# An antibody Fv against the Ras-associating domain of Grb14

The target was the Ras-associating domain of bovine growth factor receptor-bound protein 14 (Grb14).

Target sequence: KKQVIKVYSEDETSRALEVPSDITARDVCQLLILKNHYIDDHSWTLFEHLPHVGLERTIEDHELVIEVLSNWGMEEENKLYFRKNYA

Starting Fv: VH: QVQLQESGPGLVAPSQSLSITCTVSGFSLTSYNVNWVRQPPGKGLEWLGMIRYDGSTAYNSALKSRLSISKDNSKSQVFLKMNSLHTDDTARYYCARDVRGVLVYWGQGTTLTVSS VL: DIVLTQSPASLSASVGETVTITCRASGNIGRYLAWYQQKQGKSPQLLVYSASYLLDGVPSRFSGSGSGTQYSLKINSLQPEDFGSYYCQHYASLILTFGGGTKLEIK

Modelled complex:
Amino acid sequence: KKQVIKVYSEDETSRALEVPSDITARDVCQLLILKNHYIDDHSWTLFEHLPHVGLERTIEDHELVIEVLSNWGMEEENKLYFRKNYA
Amino acid sequence: QVQLQESGPGLVAPSQSLSITCTVSGFSLTSYNVNWVRQPPGKGLEWLGMIRYDGSTAYNSALKSRLSISKDNSKSQVFLKMNSLHTDDTARYYCARDVRGVLVYWGQGTTLTVSS
Amino acid sequence: DIVLTQSPASLSASVGETVTITCRASGNIGRYLAWYQQKQGKSPQLLVYSASYLLDGVPSRFSGSGSGTQYSLKINSLQPEDFGSYYCQHYASLILTFGGGTKLEIK
């Protein structure tokens, strides 16, 4: 079954994506690159941002995005970002 | 605007070497991987190998000993070299740019015939 | 190396019919499977990536499904322009491989 996830850009705009439960971060990056015609294919990554604990973490290619979100609990401030990873 | 175009010798004798050039435009070879795929007449697609944005390579296991892929980023060219040619190497050779593993942009291909 | 086995190798169908082509992987490749169409005399064209996502511009009568080791490409309401060859391809490892192909002929 598909679920909707919200992914933010650097400018804080967001996009809703309908995804299957077995989607990985690698799949989400590929989807976003293809949908948006982004350049620098290797630079784009997903991050989770958990402000209540002060954590920003790169989500690794193999991780299931729905499982990452399930660990968030009910925290409404947590966000997924799709950004170029320069560092 | 992304374009790839293959050019090669057309006809080569058995036991000799092949060199095919893929000239690209509309993107930088420092940002994307380029793949080589061939197709014998009337048969299926066979992946040969790739060169990545950082210059690293991967090759089809069955052909690895005969293949070399290199590139010149400043000339926007990717090179496929294959030695010890057989008549079974007769095929149409394509270069293609991938996006995280899928081959989105393809050249038109160039035909190589290996014959005495 | 992962081997992809496509079936059937060829099939004939009439315009308006629905057809399904299958691809089986010798090991788990997750969602890392793509489908291509190749019309006679042309370069292959990507249709589906990540098992089920259509590339922009591909008609909605095409659909991909599956994960793990079993995958299908379905074409609803077959049109004359759909005849040609179809290939699956995995990208779960550093070495990419294609299936053997399925030739779709219009009756």
């Amino acid at each position: 079954k598909k679920q909707v996830i919200k992914v933010y850009s650097e400018d804080e705009t967001s996009r809703a994506l309908e995804v299957p439960s077995d989607i990985t971060a690698r799949d989400v990056c590929q989807l976003l690159i293809l949908k948006n015609h982004y350049i620098d294919d290797h630079s784009w990554t997903l991050f989770e941002h958990l402000p209540h604990v002060g954590l920003e973490r790169t989500i690794e290619d193999h991780e299931l995005v729905i499982e990452v979100l399930s660990n968030w609990g009910m925290e409404e401030e947590n966000k997924l970002y799709f950004r170029k990873n320069y560092a | 605007q992304v374009q790839l175009q293959e050019s090669g010798p057309g006809l080569v004798a058995p036991s000799q070497s092949l060199s095919i050039t893929c000239t690209v435009s509309g993107f930088s070879l420092t940002s994307y991987n380029v793949n080589w795929v061939r197709q014998p007449p009337g048969k299926g697609l066979e992946w040969l190998g790739m060169i990545r944005y950082d210059g690293s390579t991967a090759y089809n296991s069955a052909l690895k000993s005969r293949l070399s892929i290199s590139k010149d980023n400043s000339k926007s060219q990717v090179f496929l070299k294959m030695n010890s040619l057989h008549t079974d190497d007769t095929a149409r050779y394509y270069c293609a740019r991938d996006v995280r593993g899928v081959l989105v942009y393809w050249g038109q291909g160039t035909t190589l015939t290996v014959s005495s | 190396d992962i081997v992809l086995t496509q079936s059937p190798a060829s099939l004939s169908a009439s315009v308006g019919e629905t057809v399904t082509i299958t691809c089986r992987a010798s090991g788990n490749i997750g969602r890392y499977l793509a489908w291509y169409q190749q019309k006679q005399g042309k370069s292959p064209q990507l249709l589906v990536y990540s098992a089920s996502y259509l590339l922009d511009g591909v008609p909605s009568r095409f659909s991909g499904s599956g994960s793990g080791t079993q995958y299908s490409l379905k074409i609803n309401s077959l049109q004359p322009e759909d005849f040609g060859s179809y290939y699956c391809q995995h990208y779960a490892s550093l070495i990419l491989t294609f299936g053997g192909g399925t030739k779709l002929e219009i009756k």

All structures and binding effects described here were computed, not measured. Numbering is sequential along each chain, rather than by an antibody scheme. Binder residues carry the prefix VH or VL, and unprefixed residues belong to the target.

The starting design straddled the target helix running from R26 to K35. CDR-H3 lay against Q30, I33 and L34, while CDR-H1 met the loop from Y38 to H42. VL covered D27, L31 and the neighbouring P20 to T24 stretch. This design was the first reference, the running best on which each trial was built.

## Trial 1: VH Y32I

With VH Y32I, the modelled interface improved. The CDR-H1 tyrosine had hydrogen-bonded to the Y38 backbone and packed against D41, whereas isoleucine only grazed H42. Removing the ring may have let the loops settle differently: VH F27 gained packing on I39, and VH R100 switched its salt bridge from D41 to D40. The mutation was carried forward.

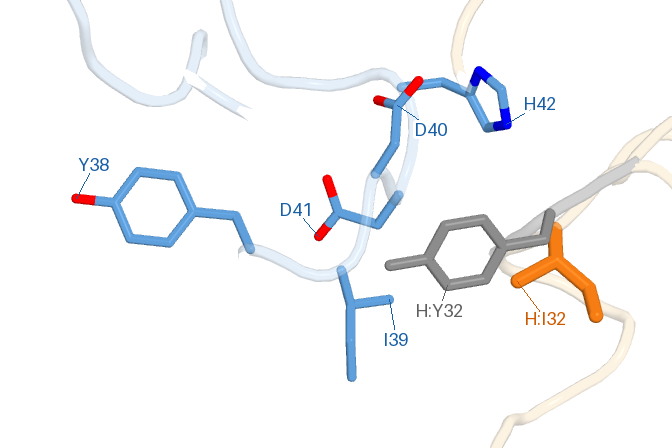
VH Y32I beside Y38 to H42, with the old side chain gray, the new one orange and target residues blue. Dashes in these pictures mark polar contacts in a single prediction; the discussion ignores those that don't recur across predictions.

## Trial 2: VH V104T + VL S50R + VL D56F

The modelled interface deteriorated sharply with VH V104T + VL S50R + VL D56F, and no reliable binding mode emerged. VH V104 had been peripheral, but VL S50 had hydrogen-bonded to D27 and VL D56 had paired with K35. Arginine may have crowded the serine's site, and phenylalanine could not form a salt bridge.

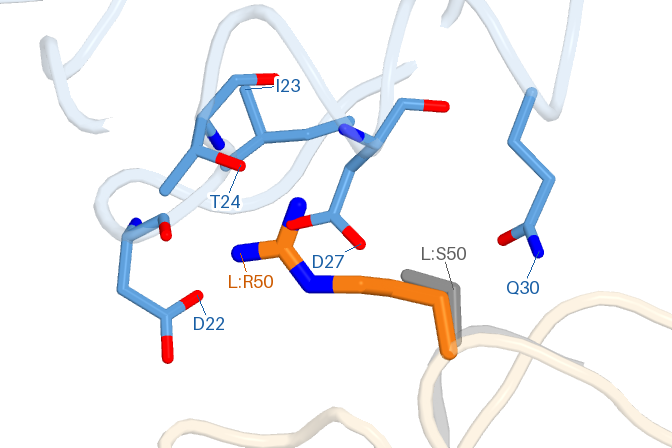
VL S50R near D27 and Q30, overlaid on the earlier pose.

## Trial 3: VH R100L + VL Y32Q + VL S50K

VH R100L + VL Y32Q + VL S50K was predicted to bind far more weakly, with its placement uncertain. Leucine could reproduce neither the arginine's salt bridge to D40 nor its hydrogen bond to the W44 backbone. The VL mutations also altered two partners of D27, so the cause was not isolated.

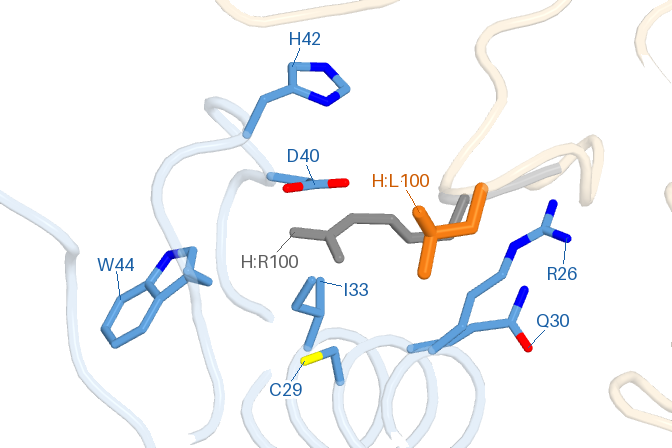
VH R100L near Q30, D40 and W44, overlaid on the earlier pose.

## Trial 4: VH V102T + VL Y32T

Under VH V102T + VL Y32T, the modelled interface deteriorated greatly. VH T102 exchanged packing on Q30 for a hydrogen bond. VL Y32 had bonded to T24 and covered R26 and D27, but threonine scarcely reached D27, suggesting that it was too short.

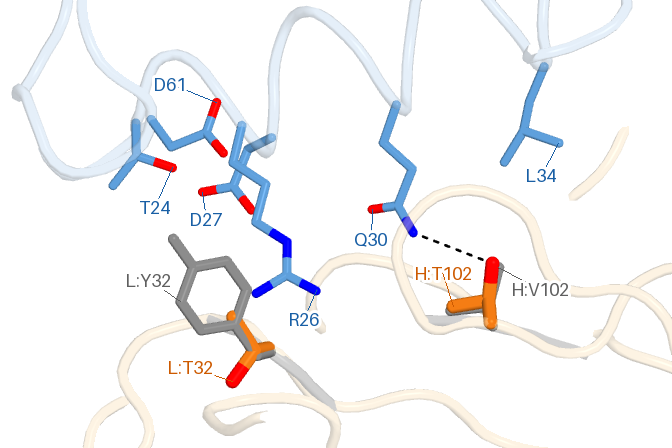
VL Y32T and VH V102T near T24, R26, D27 and Q30.

## Trial 5: VH R100K + VL R31K + VL L55S

Weaker binding was predicted for VH R100K + VL R31K + VL L55S. VH K100 kept the D40 salt bridge but lost the W44 bond and approached the like-charged R26. VL K31 lost contact with P20 and D22, and VL S55 left L34. Charge alone apparently did not replace arginine's reach and branched hydrogen bonding.

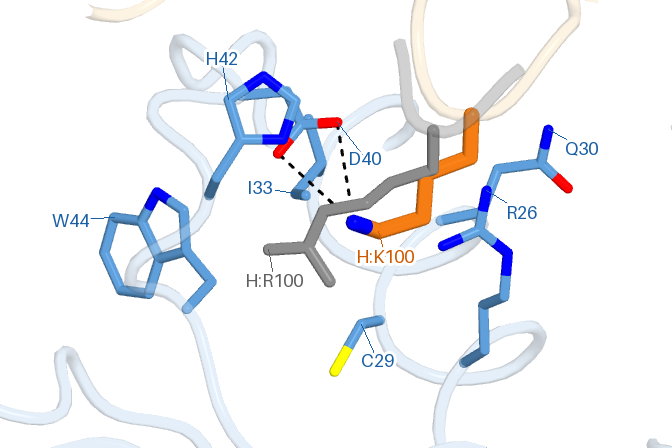
VH R100K near R26, D40 and W44.

## Trial 6: VH V99A + VH V104I + VL Y49W

VH V99A + VH V104I + VL Y49W made the modelled interface deteriorate severely, leaving no dependable pose. All three positions had bordered L34. Alanine offered less surface to I33 and L34, and tryptophan may have been too bulky against the helix.

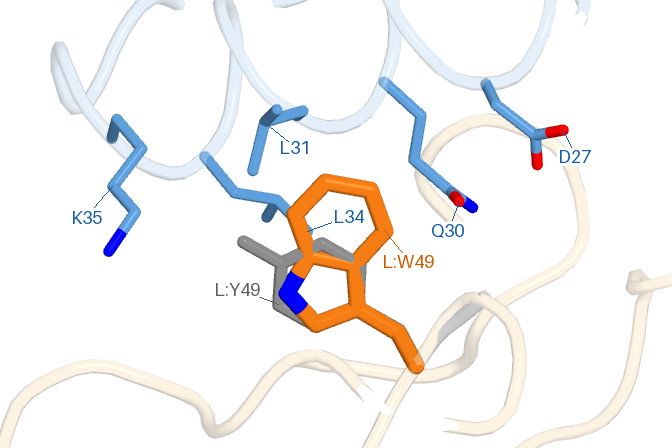
VL Y49W near Q30, L31 and L34, overlaid on the earlier pose.

## Trial 7: VH S31N

VH S31N left predicted binding essentially unchanged. Like serine, asparagine packed on D41 and bonded to H42 through its backbone, an interaction that needs no particular side chain.

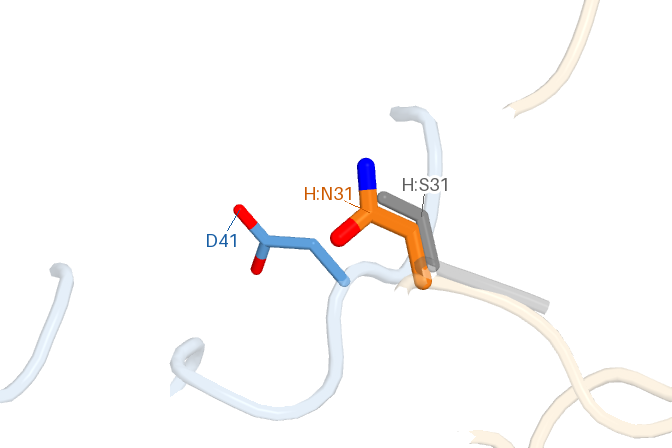
VH S31N beside D41.

## Trial 8: VL Y32R

The modelled interface held steady with VL Y32R. A salt bridge to D27 replaced the tyrosine's T24 hydrogen bond and its packing on R26 and D27, apparently an even exchange. The mutation was not retained at this point.

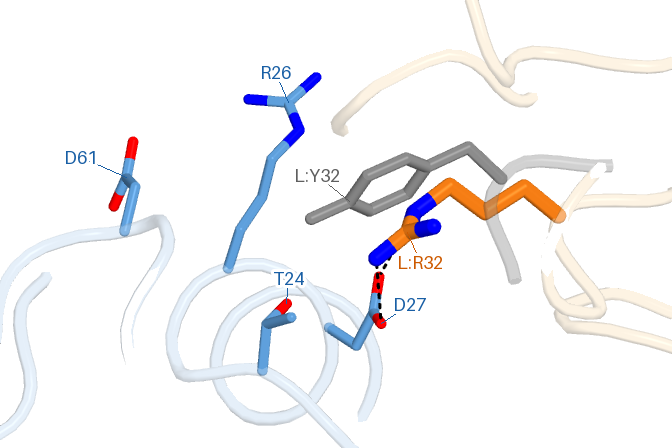
VL Y32R near T24, R26 and D27.

## Trial 9: VL Y32R + VL S50F + VL L94N

VL Y32R + VL S50F + VL L94N was predicted to bind more tightly. VL R32 again paired with D27, while VL F50 traded serine's hydrogen bond for packing across P20, I23, D27 and L31. Since VL Y32R alone had been neutral and VL position 94 made no steady contact, covering this largely nonpolar patch was the likeliest explanation, though it was not tested separately. All three mutations entered the reference.

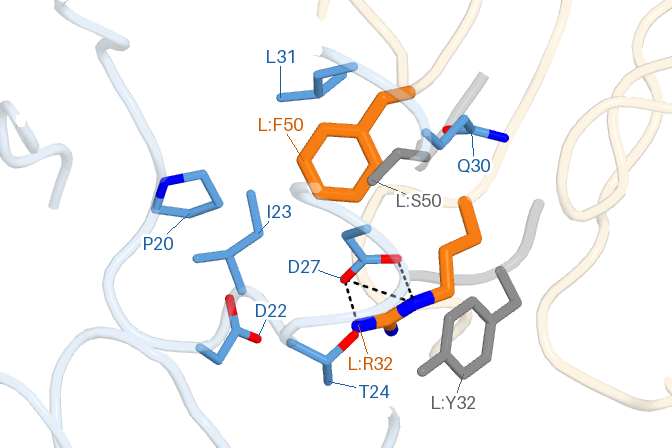
VL S50F and VL Y32R near P20, I23, D27 and L31.

## Trial 10: VH R97Q + VL Y53A

Little changed in predicted binding with VH R97Q + VL Y53A. VH position 97 remained marginal. Alanine lost the tyrosine's bond to the E18 backbone and most of its packing on L31 and K35. New VH contacts with I39, D40 and D41 may have compensated. The reference stood.

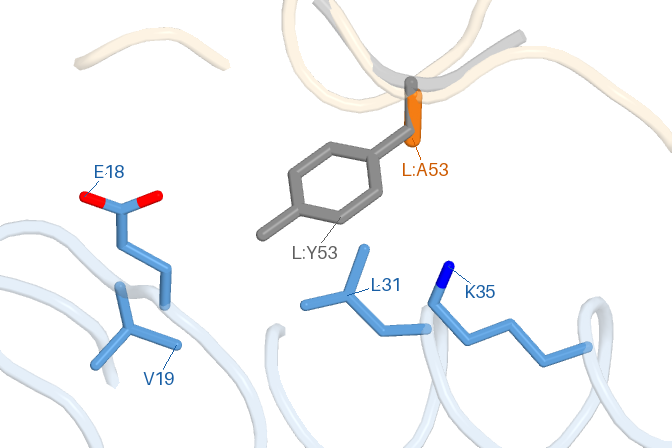
VL Y53A near E18, L31 and K35.

## Trial 11: VH N33T + VL F50R + VL Y91K

VH N33T + VL F50R + VL Y91K brought a large deterioration of the modelled interface, which no longer had a credible pose. The original residues had bonded to H42, covered the P20 patch and bonded to Q30, respectively. Every variant with a cation at VL position 50 fared badly despite the nearby D27, although each carried other mutations.

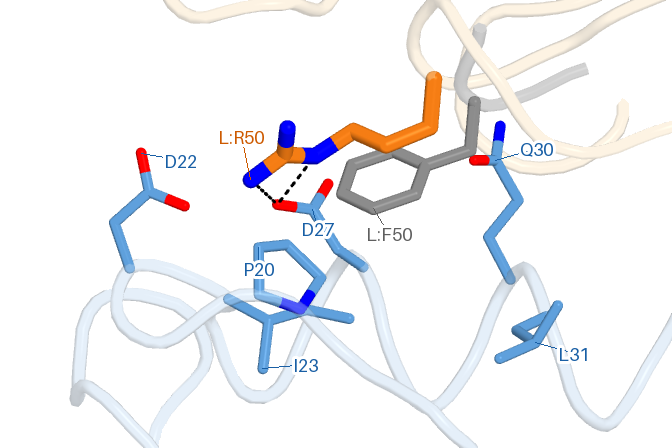
VL F50R near P20, I23, D27 and L31.

## Trial 12: VH V102S + VL Y49E

For VH V102S + VL Y49E, predicted binding was much weaker and the orientation unresolved. The valine had lightly touched Q30 and L34, and the tyrosine had covered L31 and L34. Polar replacements, particularly a charged glutamate, probably suited these leucines poorly.

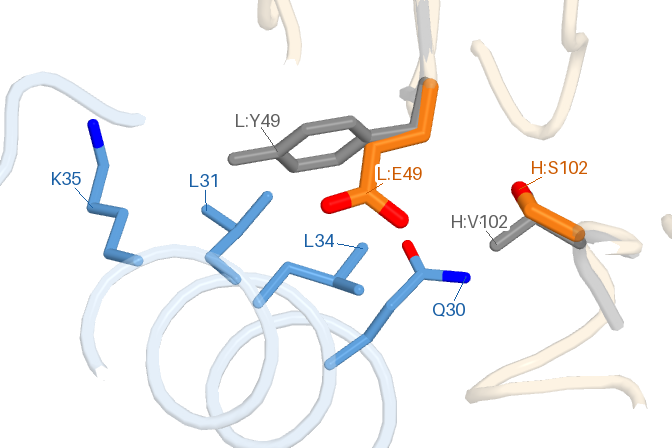
VL Y49E and VH V102S near L31 and L34, overlaid on the earlier pose.

## Trial 13: VH R97A + VL Y49V

The modelled interface improved with VH R97A + VL Y49V. Alanine gave up a faint contact with I39. Valine packed on Q30 and L34 instead of L31 and L34, and VL R31 regained its D22 salt bridge. A compact nonpolar group may fit this helix face better, but neither mutation was tested alone. Both were kept.

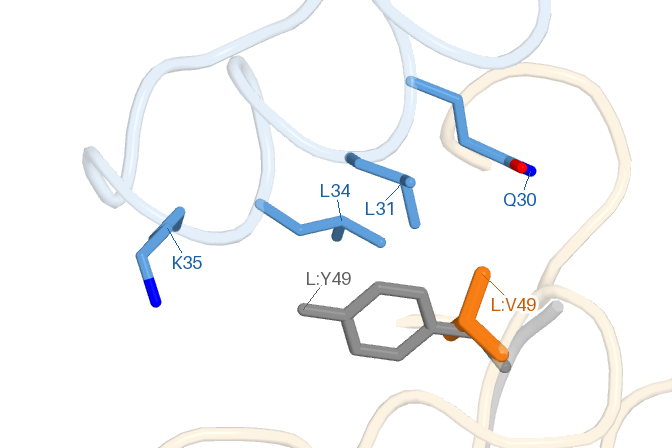
VL Y49V near Q30, L31 and L34.

## Trial 14: VH V99E + VH V104I

VH V99E + VH V104I was predicted to bind far more weakly. Glutamate kept the backbone bond to Q30 and contact with L34, but lost packing on I33 and D40. VH position 104 still only brushed L34. A carboxylate between nonpolar residues and the acidic D40 was the more plausible liability.

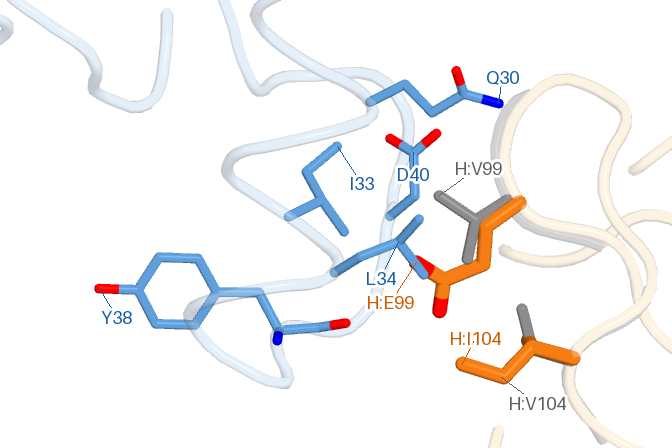
VH V99E and VH V104I near I33, L34 and D40.

## Trial 15: VH Y105T

VH Y105T made no appreciable difference to the modelled interface. The tyrosine had only skimmed Y38 and I39, so losing those contacts seemingly cost little.

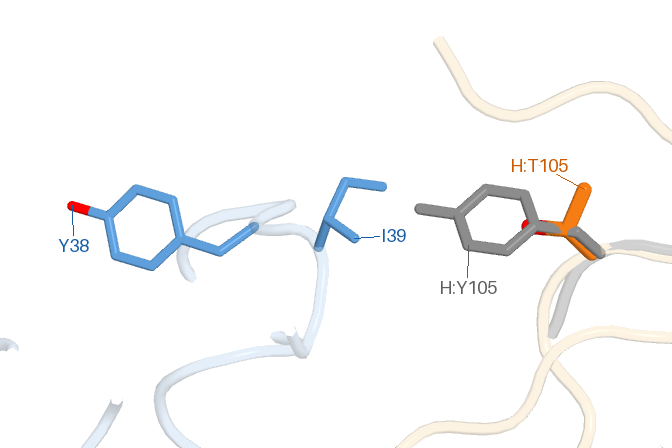
VH Y105T near Y38 and I39.

## Trial 16: VL Y91F

With VL Y91F, the modelled interface deteriorated. Removing the hydroxyl eliminated both the hydrogen bond and the packing with Q30, leaving the ring just touching R26. The hydroxyl probably held this CDR-L3 residue against the helix.

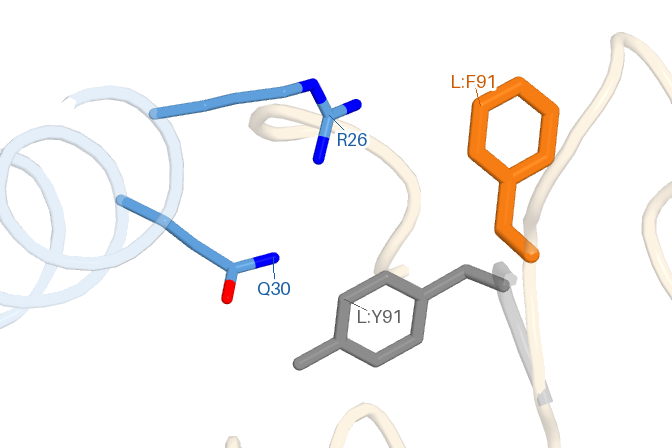
VL Y91F near R26 and Q30.

## Trial 17: VH F27D

Predicted binding stayed about the same after VH F27D. Aspartate packed on I39 as phenylalanine had, suggesting that this edge contact did not require a ring.

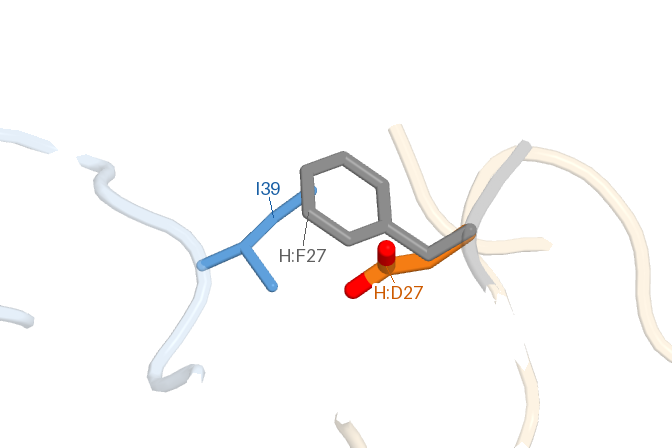
VH F27D beside I39.

## Trial 18: VH S31K + VH V99N + VL Y91L

VH S31K + VH V99N + VL Y91L was predicted to bind more weakly. Both VH positions kept their contacts, although asparagine placed a polar group against I33 and L34. Leucine lost the tyrosine's hold on Q30, as phenylalanine had, which may account for the decline.

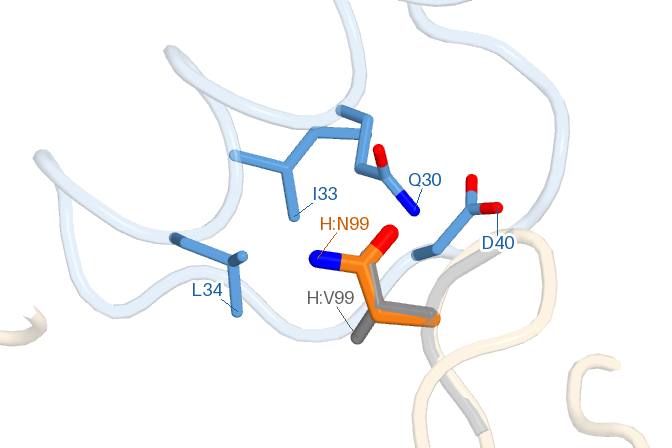
VH V99N near Q30, I33, L34 and D40.

## What the target asks of a binder

The best design came from trial 13 and combined VH Y32I + VH R97A + VL Y32R + VL Y49V + VL S50F + VL L94N. Its interface was confidently modelled, and it was predicted to bind much more tightly than the starting design.

Final Fv: VH: QVQLQESGPGLVAPSQSLSITCTVSGFSLTSINVNWVRQPPGKGLEWLGMIRYDGSTAYNSALKSRLSISKDNSKSQVFLKMNSLHTDDTARYYCAADVRGVLVYWGQGTTLTVSS VL: DIVLTQSPASLSASVGETVTITCRASGNIGRRLAWYQQKQGKSPQLLVVFASYLLDGVPSRFSGSGSGTQYSLKINSLQPEDFGSYYCQHYASNILTFGGGTKLEIK

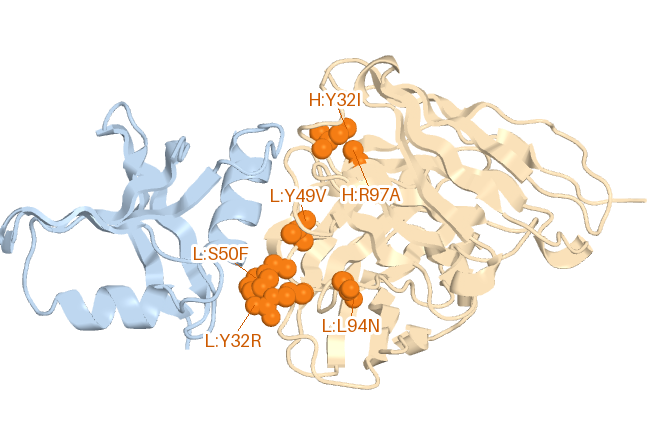
The final complex, with the target pale blue, the binder pale orange and mutated side chains as orange spheres.

The predictions favor a binder centred on Q30, which was held by the VL Y91 hydroxyl and the backbones of VH V99 and VH R100. Around it they favor nonpolar side chains: valine at VH 99 against I33 and L34, valine at VL 49 against L34, and phenylalanine at VL 50 over P20 and I23. Arginines at VH 100, VL 31 and VL 32 suited D40, D22 and D27, respectively, although tyrosine served equally at VL 32 when compared directly. Isoleucine was preferred to tyrosine at VH 32, while VH 27, 31 and 105 tolerated the single substitutions tried.

The predictions disfavor removing the VL Y91 hydroxyl. Less certainly, because the mutations came in combinations, they argue against replacing VH R100, placing acids at VH 99 or VL 49, cations at VL 50, polar groups at VH 102, tryptophan at VL 49, or a short side chain at VL 32.